# Mutating a nanobody against a DUF732 domain-containing protein

The target is a DUF732 domain-containing protein.

Target sequence: MAGAVACSPAPADEPILPREKVDQKAWQTDFERTYPDGTFSFERIYKLIADTCDDSDDELNMQVAIAHDNGTMDNLDGLRMGMRYVCPTRVDRIDAAVKSVNSR

Starting nanobody, numbered sequentially along the chain: QVKLQESGGGLVQPGESLTLSCAVSVRNFDDMAFGWYRQAPGKQREMVASINFFGITKYLDSVKGRFTVSRDNTKNTVKLQMNSLKPEDTAIYYCNAESLRGRDAYNYWGQGTQVTVSS

Computed backbone of the complex, before any changes:
Amino acid sequence: MAGAVACSPAPADEPILPREKVDQKAWQTDFERTYPDGTFSFERIYKLIADTCDDSDDELNMQVAIAHDNGTMDNLDGLRMGMRYVCPTRVDRIDAAVKSVNSR
Amino acid sequence: QVKLQESGGGLVQPGESLTLSCAVSVRNFDDMAFGWYRQAPGKQREMVASINFFGITKYLDSVKGRFTVSRDNTKNTVKLQMNSLKPEDTAIYYCNAESLRGRDAYNYWGQGTQVTVSS
Repeated sequence: MAGAVACSPAPADEPILPREKVDQKAWQTDFERTYPDGTFSFERIYKLIADTCDDSDDELNMQVAIAHDNGTMDNLDGLRMGMRYVCPTRVDRIDAAVKSVNSR
Repeated sequence: QVKLQESGGGLVQPGESLTLSCAVSVRNFDDMAFGWYRQAPGKQREMVASINFFGITKYLDSVKGRFTVSRDNTKNTVKLQMNSLKPEDTAIYYCNAESLRGRDAYNYWGQGTQVTVSS
């Protein structure tokens, strides 16, 4: 069995991890610890995060600006958490957008 | 184009309940966060409850335990269950939608529905 022979780490250069490579258990544990009143729905949340991982810098800046204007910046915390599991090499992009909007 | 339509407001007695509903006409409902805001005459609009992209809820302290926000991603609706209503809850209630997908950067408001709790 070819898949059982190699215990290689997940491909480090994949910018957005496919569903089957995401550590769902670790993500759910973090989610439930952080949001005890929330409900973790991997199927829906994965799609949401994967789409965000694929957003342009301009799209991220706009999302942050709206959250700033609405007083909903804490919505971004859930995005950061999900991005750590789905596109870990891209998490700094949302932090950069927050810094950019806050310095205005 | 996003279209928000609130319903369910009305006149009630203290201690009674109401359910507000917001019908959301959009192709990508799952990518949106929603909130209920209220504005009484002469007061600033204040967030009452929010439910974000992940289903995580927040509430104004004065309504916590009495109000429950929910979203139904199959029916594209957002609801606010309001229990144990008080005269202080009298206001126009607005549904708000924010889009996570920045390409269209939606920040949309409904027209509002009046809730009146008699004193």

All structures and changes in binding described here come from computation, and none has been measured.

## Trial 1

In F54I+N96L+A105V, the binder's CDR2 residue F54 starts out nestled among target F31, I45, L48, I49, G78 and L79. In CDR3, N96 grazes target N70 and A105 rests on target M62. The combination is predicted to be neutral, so the starting design remains the baseline. I54 keeps only target F31 and I45, L96 makes no lasting contact, and V105 adds target I66. Packing gained in one place may offset packing lost in another.

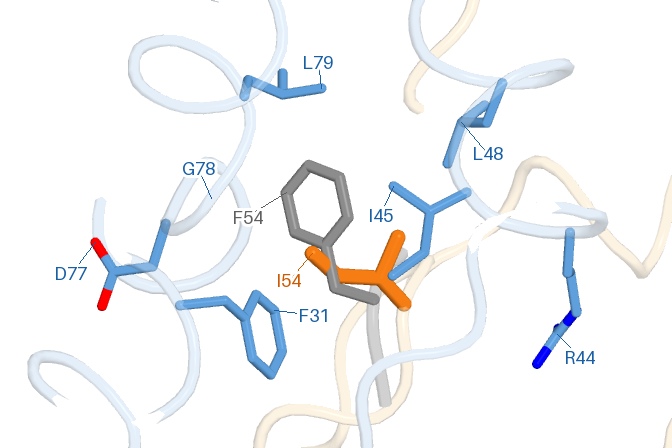
F54I amid target F31, I45, L48 and L79, with the old side chain gray, the new one orange and target residues blue. Here and below, any dashes link polar atoms that lie close in one sampled model; the text goes by what most predictions agree on, which may be fewer bonds.

## Trial 2

F53M+Y106G replaces two binder aromatics. F53 in CDR2 lies against target L48 and makes a backbone hydrogen bond to target R44, while Y106 in CDR3 brushes target I66. This design is predicted to bind better and becomes the baseline. M53 retains the L48 packing but not the bond, and G106 stays peripheral. Binder N52 and E98 gain hydrogen bonds to target N75, so shedding bulk may let the loops settle differently.

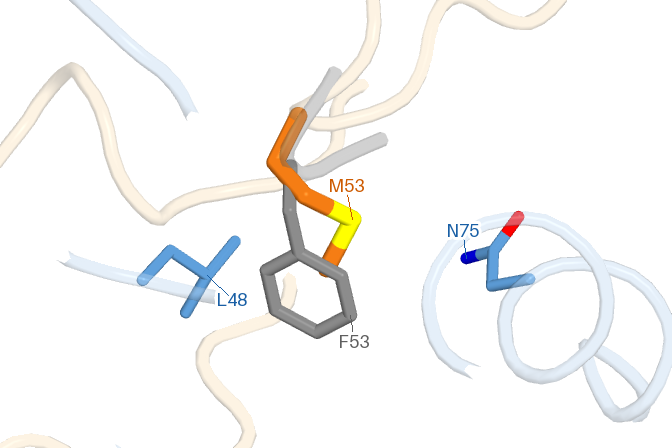
F53M with target L48 and N75.

## Trial 3

D30E+M32W alters CDR1, where D30 just reaches target R44 and M32 has no stable partner. The predicted effect is positive, and both mutations are kept. E30 now packs against R44 and makes a backbone hydrogen bond to it, while W32 remains unengaged. A longer acidic side chain plausibly suits the arginine, although an indirect contribution from the tryptophan cannot be excluded.

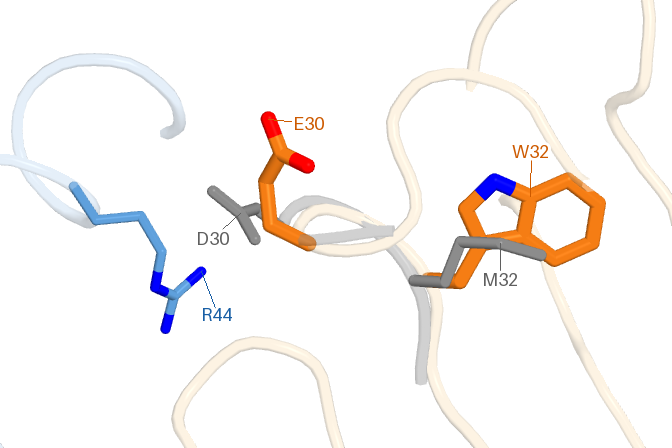
D30E+M32W with target R44.

## Trial 4

E98A+L100D changes CDR3. Binder E98 packs against target I66 and hydrogen-bonds to target N70, T72 and N75; binder L100 sits on target Q63, I66 and A67. The pair is predicted to be deleterious and is dropped. A98 hardly reaches the target, and D100 takes over its hydrogen-bond partners. Relocating those bonds apparently does not make up for the lost hydrophobic packing.

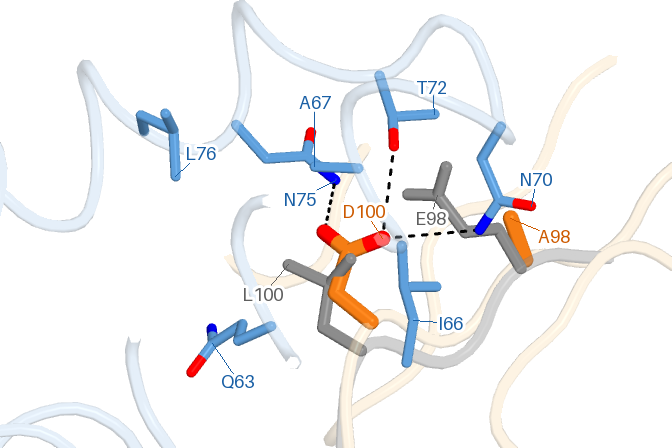
E98A+L100D with target Q63, I66, A67, N70, T72 and N75.

## Trial 5

Next is G55R+K58R+N107E. In CDR2, G55 skims target D37, G38 and T39, and K58 forms a salt bridge with target D74; in CDR3, N107 leans on target N70. The variant is predicted to bind far worse, so the baseline stands. R55 packs against T39, R58 keeps the salt bridge, and E107 still meets N70. These contacts do not explain the loss.

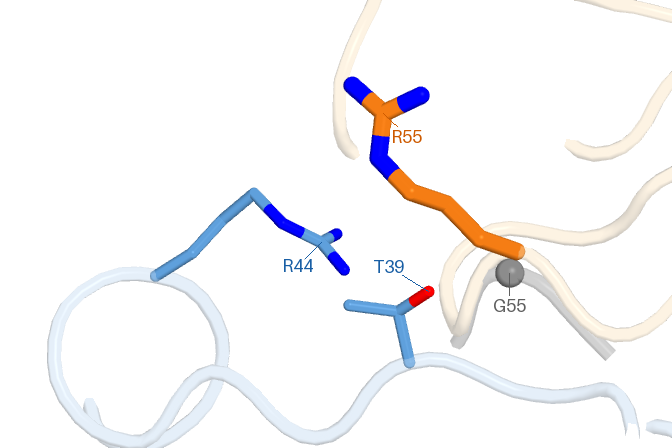
G55R with target T39 and R44.

## Trial 6

G55Q+E98V replaces the same glycine beside the target's D37–T39 loop, along with the glutamate bonded to target N70, T72 and N75. The predicted effect is strongly negative, and neither is retained. Q55 rests on T39, V98 loses the hydrogen bonds, and binder E30 lets go of target R44. Valine's nonpolar side chain is a likely cause, though it is not tested alone.

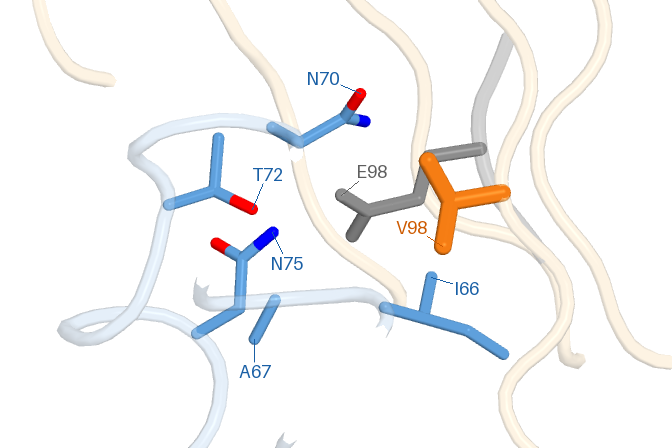
E98V with target I66, N70, T72 and N75.

## Trial 7

L100D alone puts an acid where the binder's leucine contacts target Q63, I66 and A67. It is predicted to be highly deleterious and is discarded. D100 hydrogen-bonds to Q63 but leaves I66 and A67. A charge is probably costly on this largely hydrophobic patch. With binder E98 still present, aspartate also does not inherit the partners it found in trial 4, which may explain the heavier penalty.

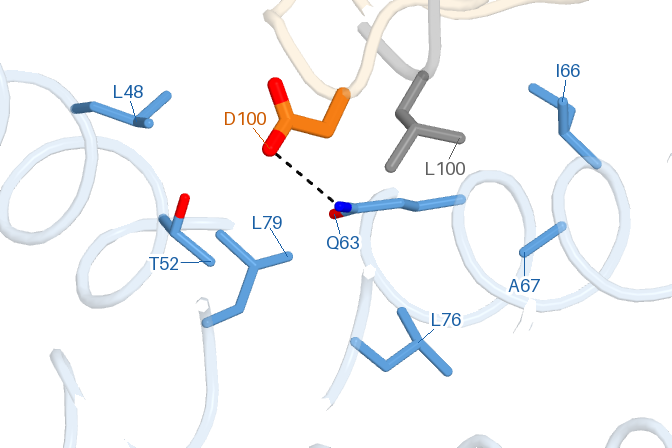
L100D with target L48, Q63, I66, A67 and L79.

## Trial 8

G55L changes only the binder glycine that lightly touches target D37, G38 and T39. Predicted binding is about the same, and the baseline is unchanged. L55 lies against target T39 and R44, while binder E30 loses its R44 packing, possibly an even trade. Bulk at position 55 therefore seems insufficient to explain trials 5 and 6.

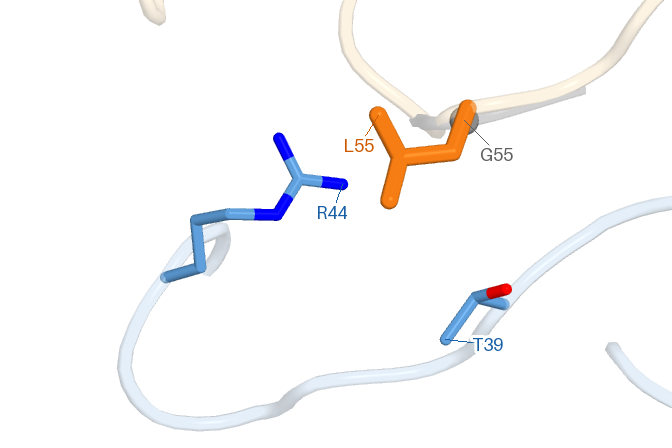
G55L with target T39 and R44.

## Trial 9

L100Q swaps the leucine on target Q63, I66 and A67 for an uncharged polar residue. The design is predicted to bind worse and is set aside. Binder Q100 holds on to Q63 alone. Together with L100D, this suggests that losing hydrophobic contact hurts and that adding a negative charge hurts more.

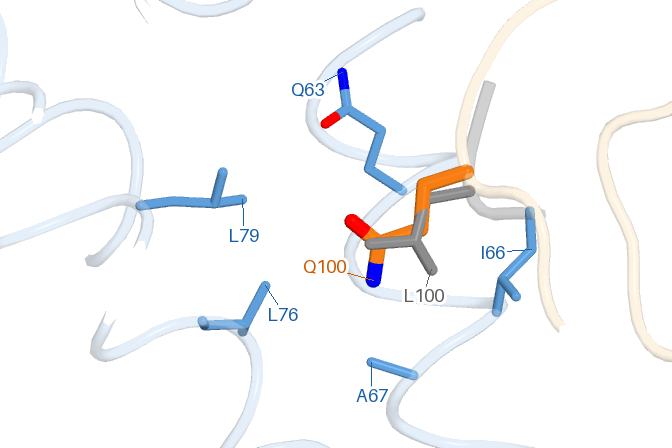
L100Q with target Q63, I66 and A67.

## Trial 10

G55S+E98Q makes modest changes to the glycine near target D37–T39 and the glutamate bonded to target N70, T72 and N75. The predicted effect is negative, so both are dropped. S55 is as marginal a contact as glycine, while Q98 preserves only the hydrogen bond to T72. An amide may be a poor substitute for a carboxylate that can accept bonds from several donors.

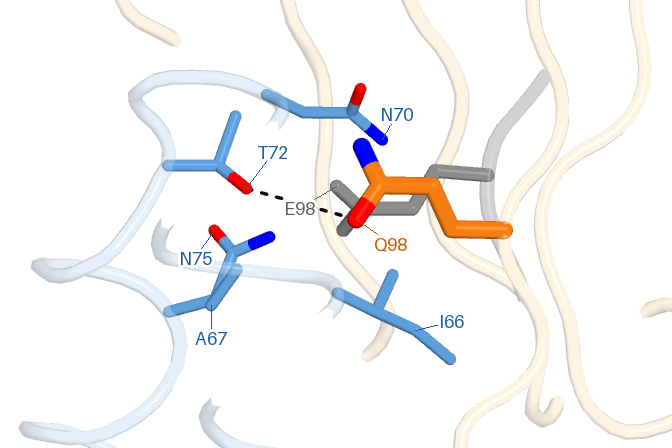
E98Q with target N70, T72 and N75.

## Trial 11

E98D+L100I+G106S varies CDR3, where E98 bonds to target N70, T72 and N75, L100 covers target Q63, I66 and A67, and G106 grazes I66. Together they are predicted to be neutral and are not adopted. D98 loses the hydrogen bonds, but I100 reaches target L48 and L79 and makes a backbone hydrogen bond to Q63. Binder Y37 and K58 also bond to the backbone of target N70 and G71, respectively. These gains may compensate for the shorter acid.

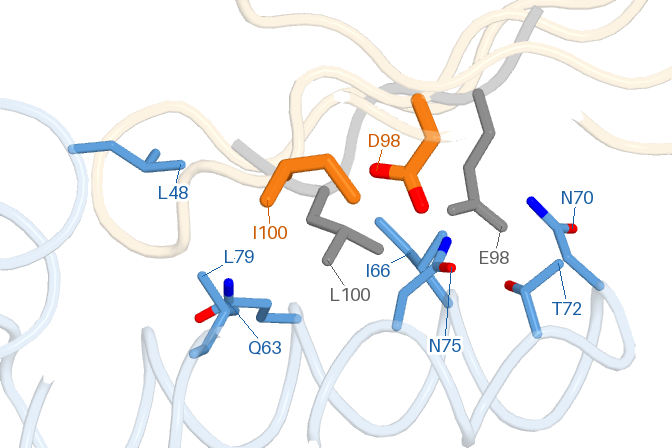
E98D+L100I with target L48, Q63, N70, T72 and L79.

## Trial 12

I56S+E98Q changes the CDR2 isoleucine resting on target Y35 and the glutamate engaging target N70, T72 and N75. This variant is predicted to bind worse, leaving the baseline in place. S56 still contacts Y35, and Q98 again hydrogen-bonds only to T72. The repeated pattern points toward glutamine, although serine's smaller surface could contribute.

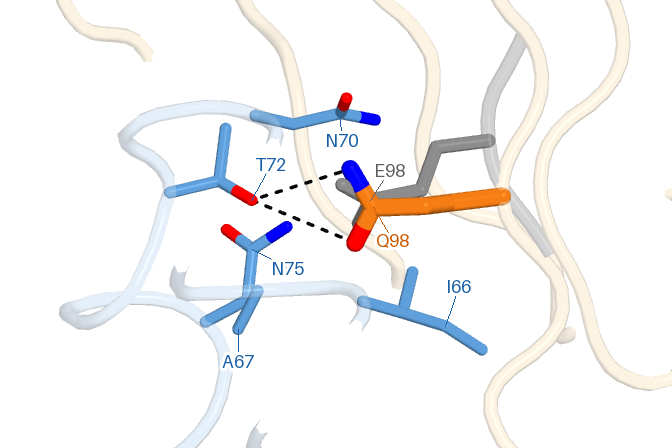
E98Q with target I66, N70, T72 and N75.

## Trial 13

A33S adds a hydroxyl to a CDR1 alanine that only just meets target N75. The mutation is predicted to be beneficial and joins the baseline. S33 hydrogen-bonds to N75, and binder M53 gains packing against target L79. Serine probably helps by offering the nearby amide a partner with little added bulk.

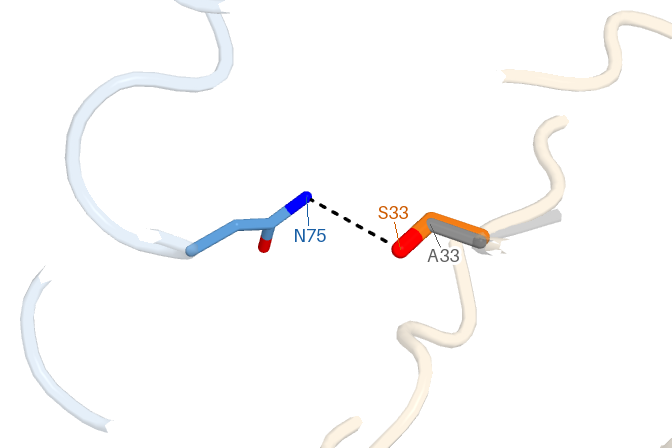
A33S with target N75.

## Trial 14

N52F+L100Q replaces the CDR2 asparagine hydrogen-bonded to target N75 and the leucine on target Q63, I66 and A67. The predicted effect is strongly negative, and the pair is rejected. F52 touches N75 without bonding, binder S33 loses its own bond to N75, and Q100 engages only Q63. The penalty exceeds that of L100Q on the previous baseline, suggesting that disrupting the bonds around N75 adds to the cost.

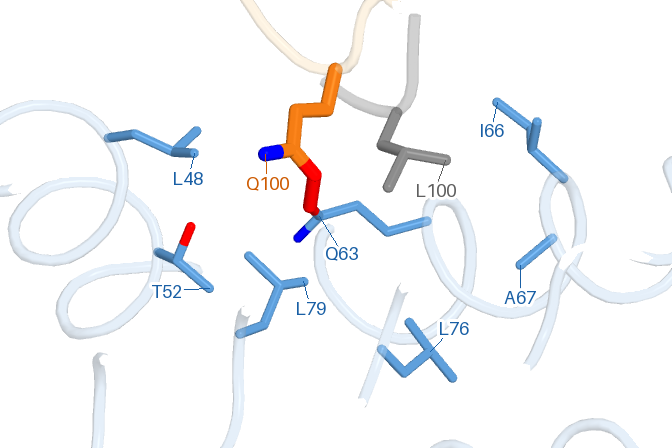
L100Q with target L48, Q63, I66, A67 and L79.

## Trial 15

E98D+N107M alters two CDR3 residues that hydrogen-bond to target N70, with E98 also bonding to target T72 and N75. The pair is predicted to be deleterious and is not kept. D98 and M107 both lie against N70, but their hydrogen bonds are gone. Aspartate seems too short for this network, and unlike in trial 11, no compensating contacts appear elsewhere.

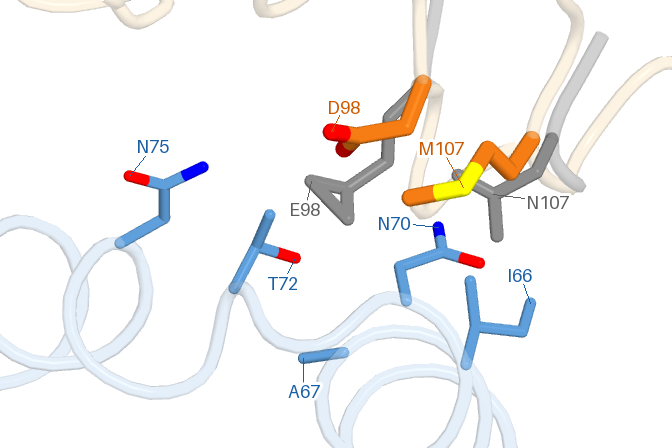
E98D+N107M with target I66, N70, T72 and N75.

## Trial 16

N28D+I56V+S99L spans all three CDRs. Binder N28 has no persistent contact, I56 rests on target Y35, and S99 brushes target I66. The design is predicted to bind better and becomes the baseline. Contacts at the mutated positions are unchanged. Elsewhere, binder Y37 and K58 gain hydrogen bonds to the backbone of target N70 and G71, while binder S33 loses its bond to target N75 and F54 sheds some packing. The binder may have shifted, but no single mutation can take the credit.

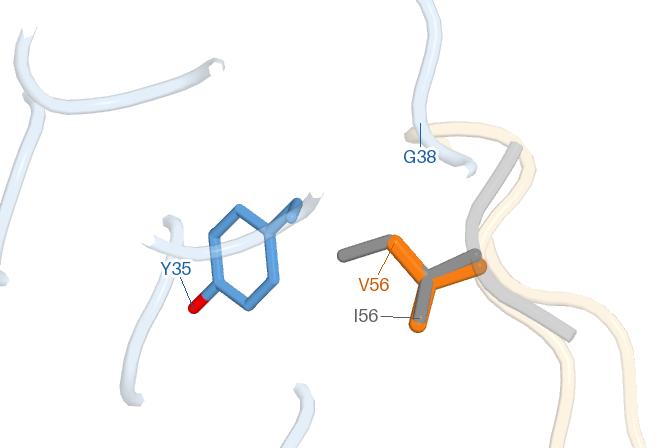
I56V with target Y35 and G38.

## The final design and what the predictions favor

The best design comes from trial 16 and carries N28D+D30E+M32W+A33S+F53M+I56V+S99L+Y106G. It is predicted to bind far better than the start, with a confidently modelled interface.

Final sequence: QVKLQESGGGLVQPGESLTLSCAVSVRDFEDWSFGWYRQAPGKQREMVASINMFGVTKYLDSVKGRFTVSRDNTKNTVKLQMNSLKPEDTAIYYCNAELLRGRDAGNYWGQGTQVTVSS

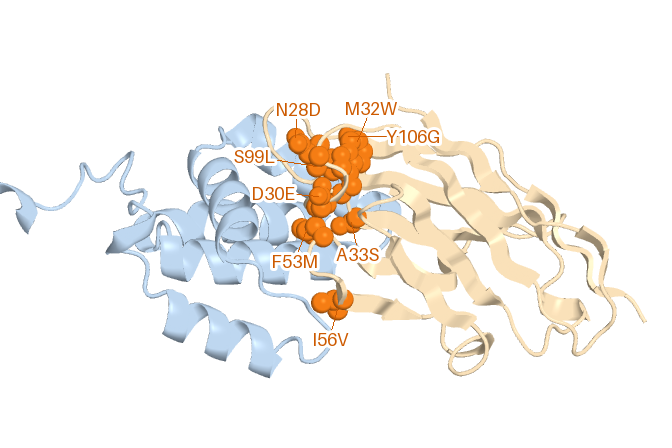
The final complex, with the target pale blue, the binder pale orange and side chains that differ from the start as orange spheres.

The predictions favor hydrophobic packing on the target's helices beside a polar network around target N70, T72 and N75. The clearest preference is for an aliphatic residue at binder position 100, where aspartate and glutamine are each deleterious. Binder F54 covers target F31, I45 and G78, with M53 against target L79 and V56 against target Y35.

For the polar network, the models favor glutamate at binder position 98, supported by asparagines at 52 and 107, although these were only changed alongside other positions. Serine is favored at 33, even though its hydrogen bond does not persist. Charge complementarity completes the interface, with binder E30 and D31 at target R44 and binder K58 at target D74.

The predictions argue against making position 100 polar, shortening or neutralizing E98 without compensation, and replacing the hydrogen-bonding partners of target N70 and N75 with hydrophobic side chains.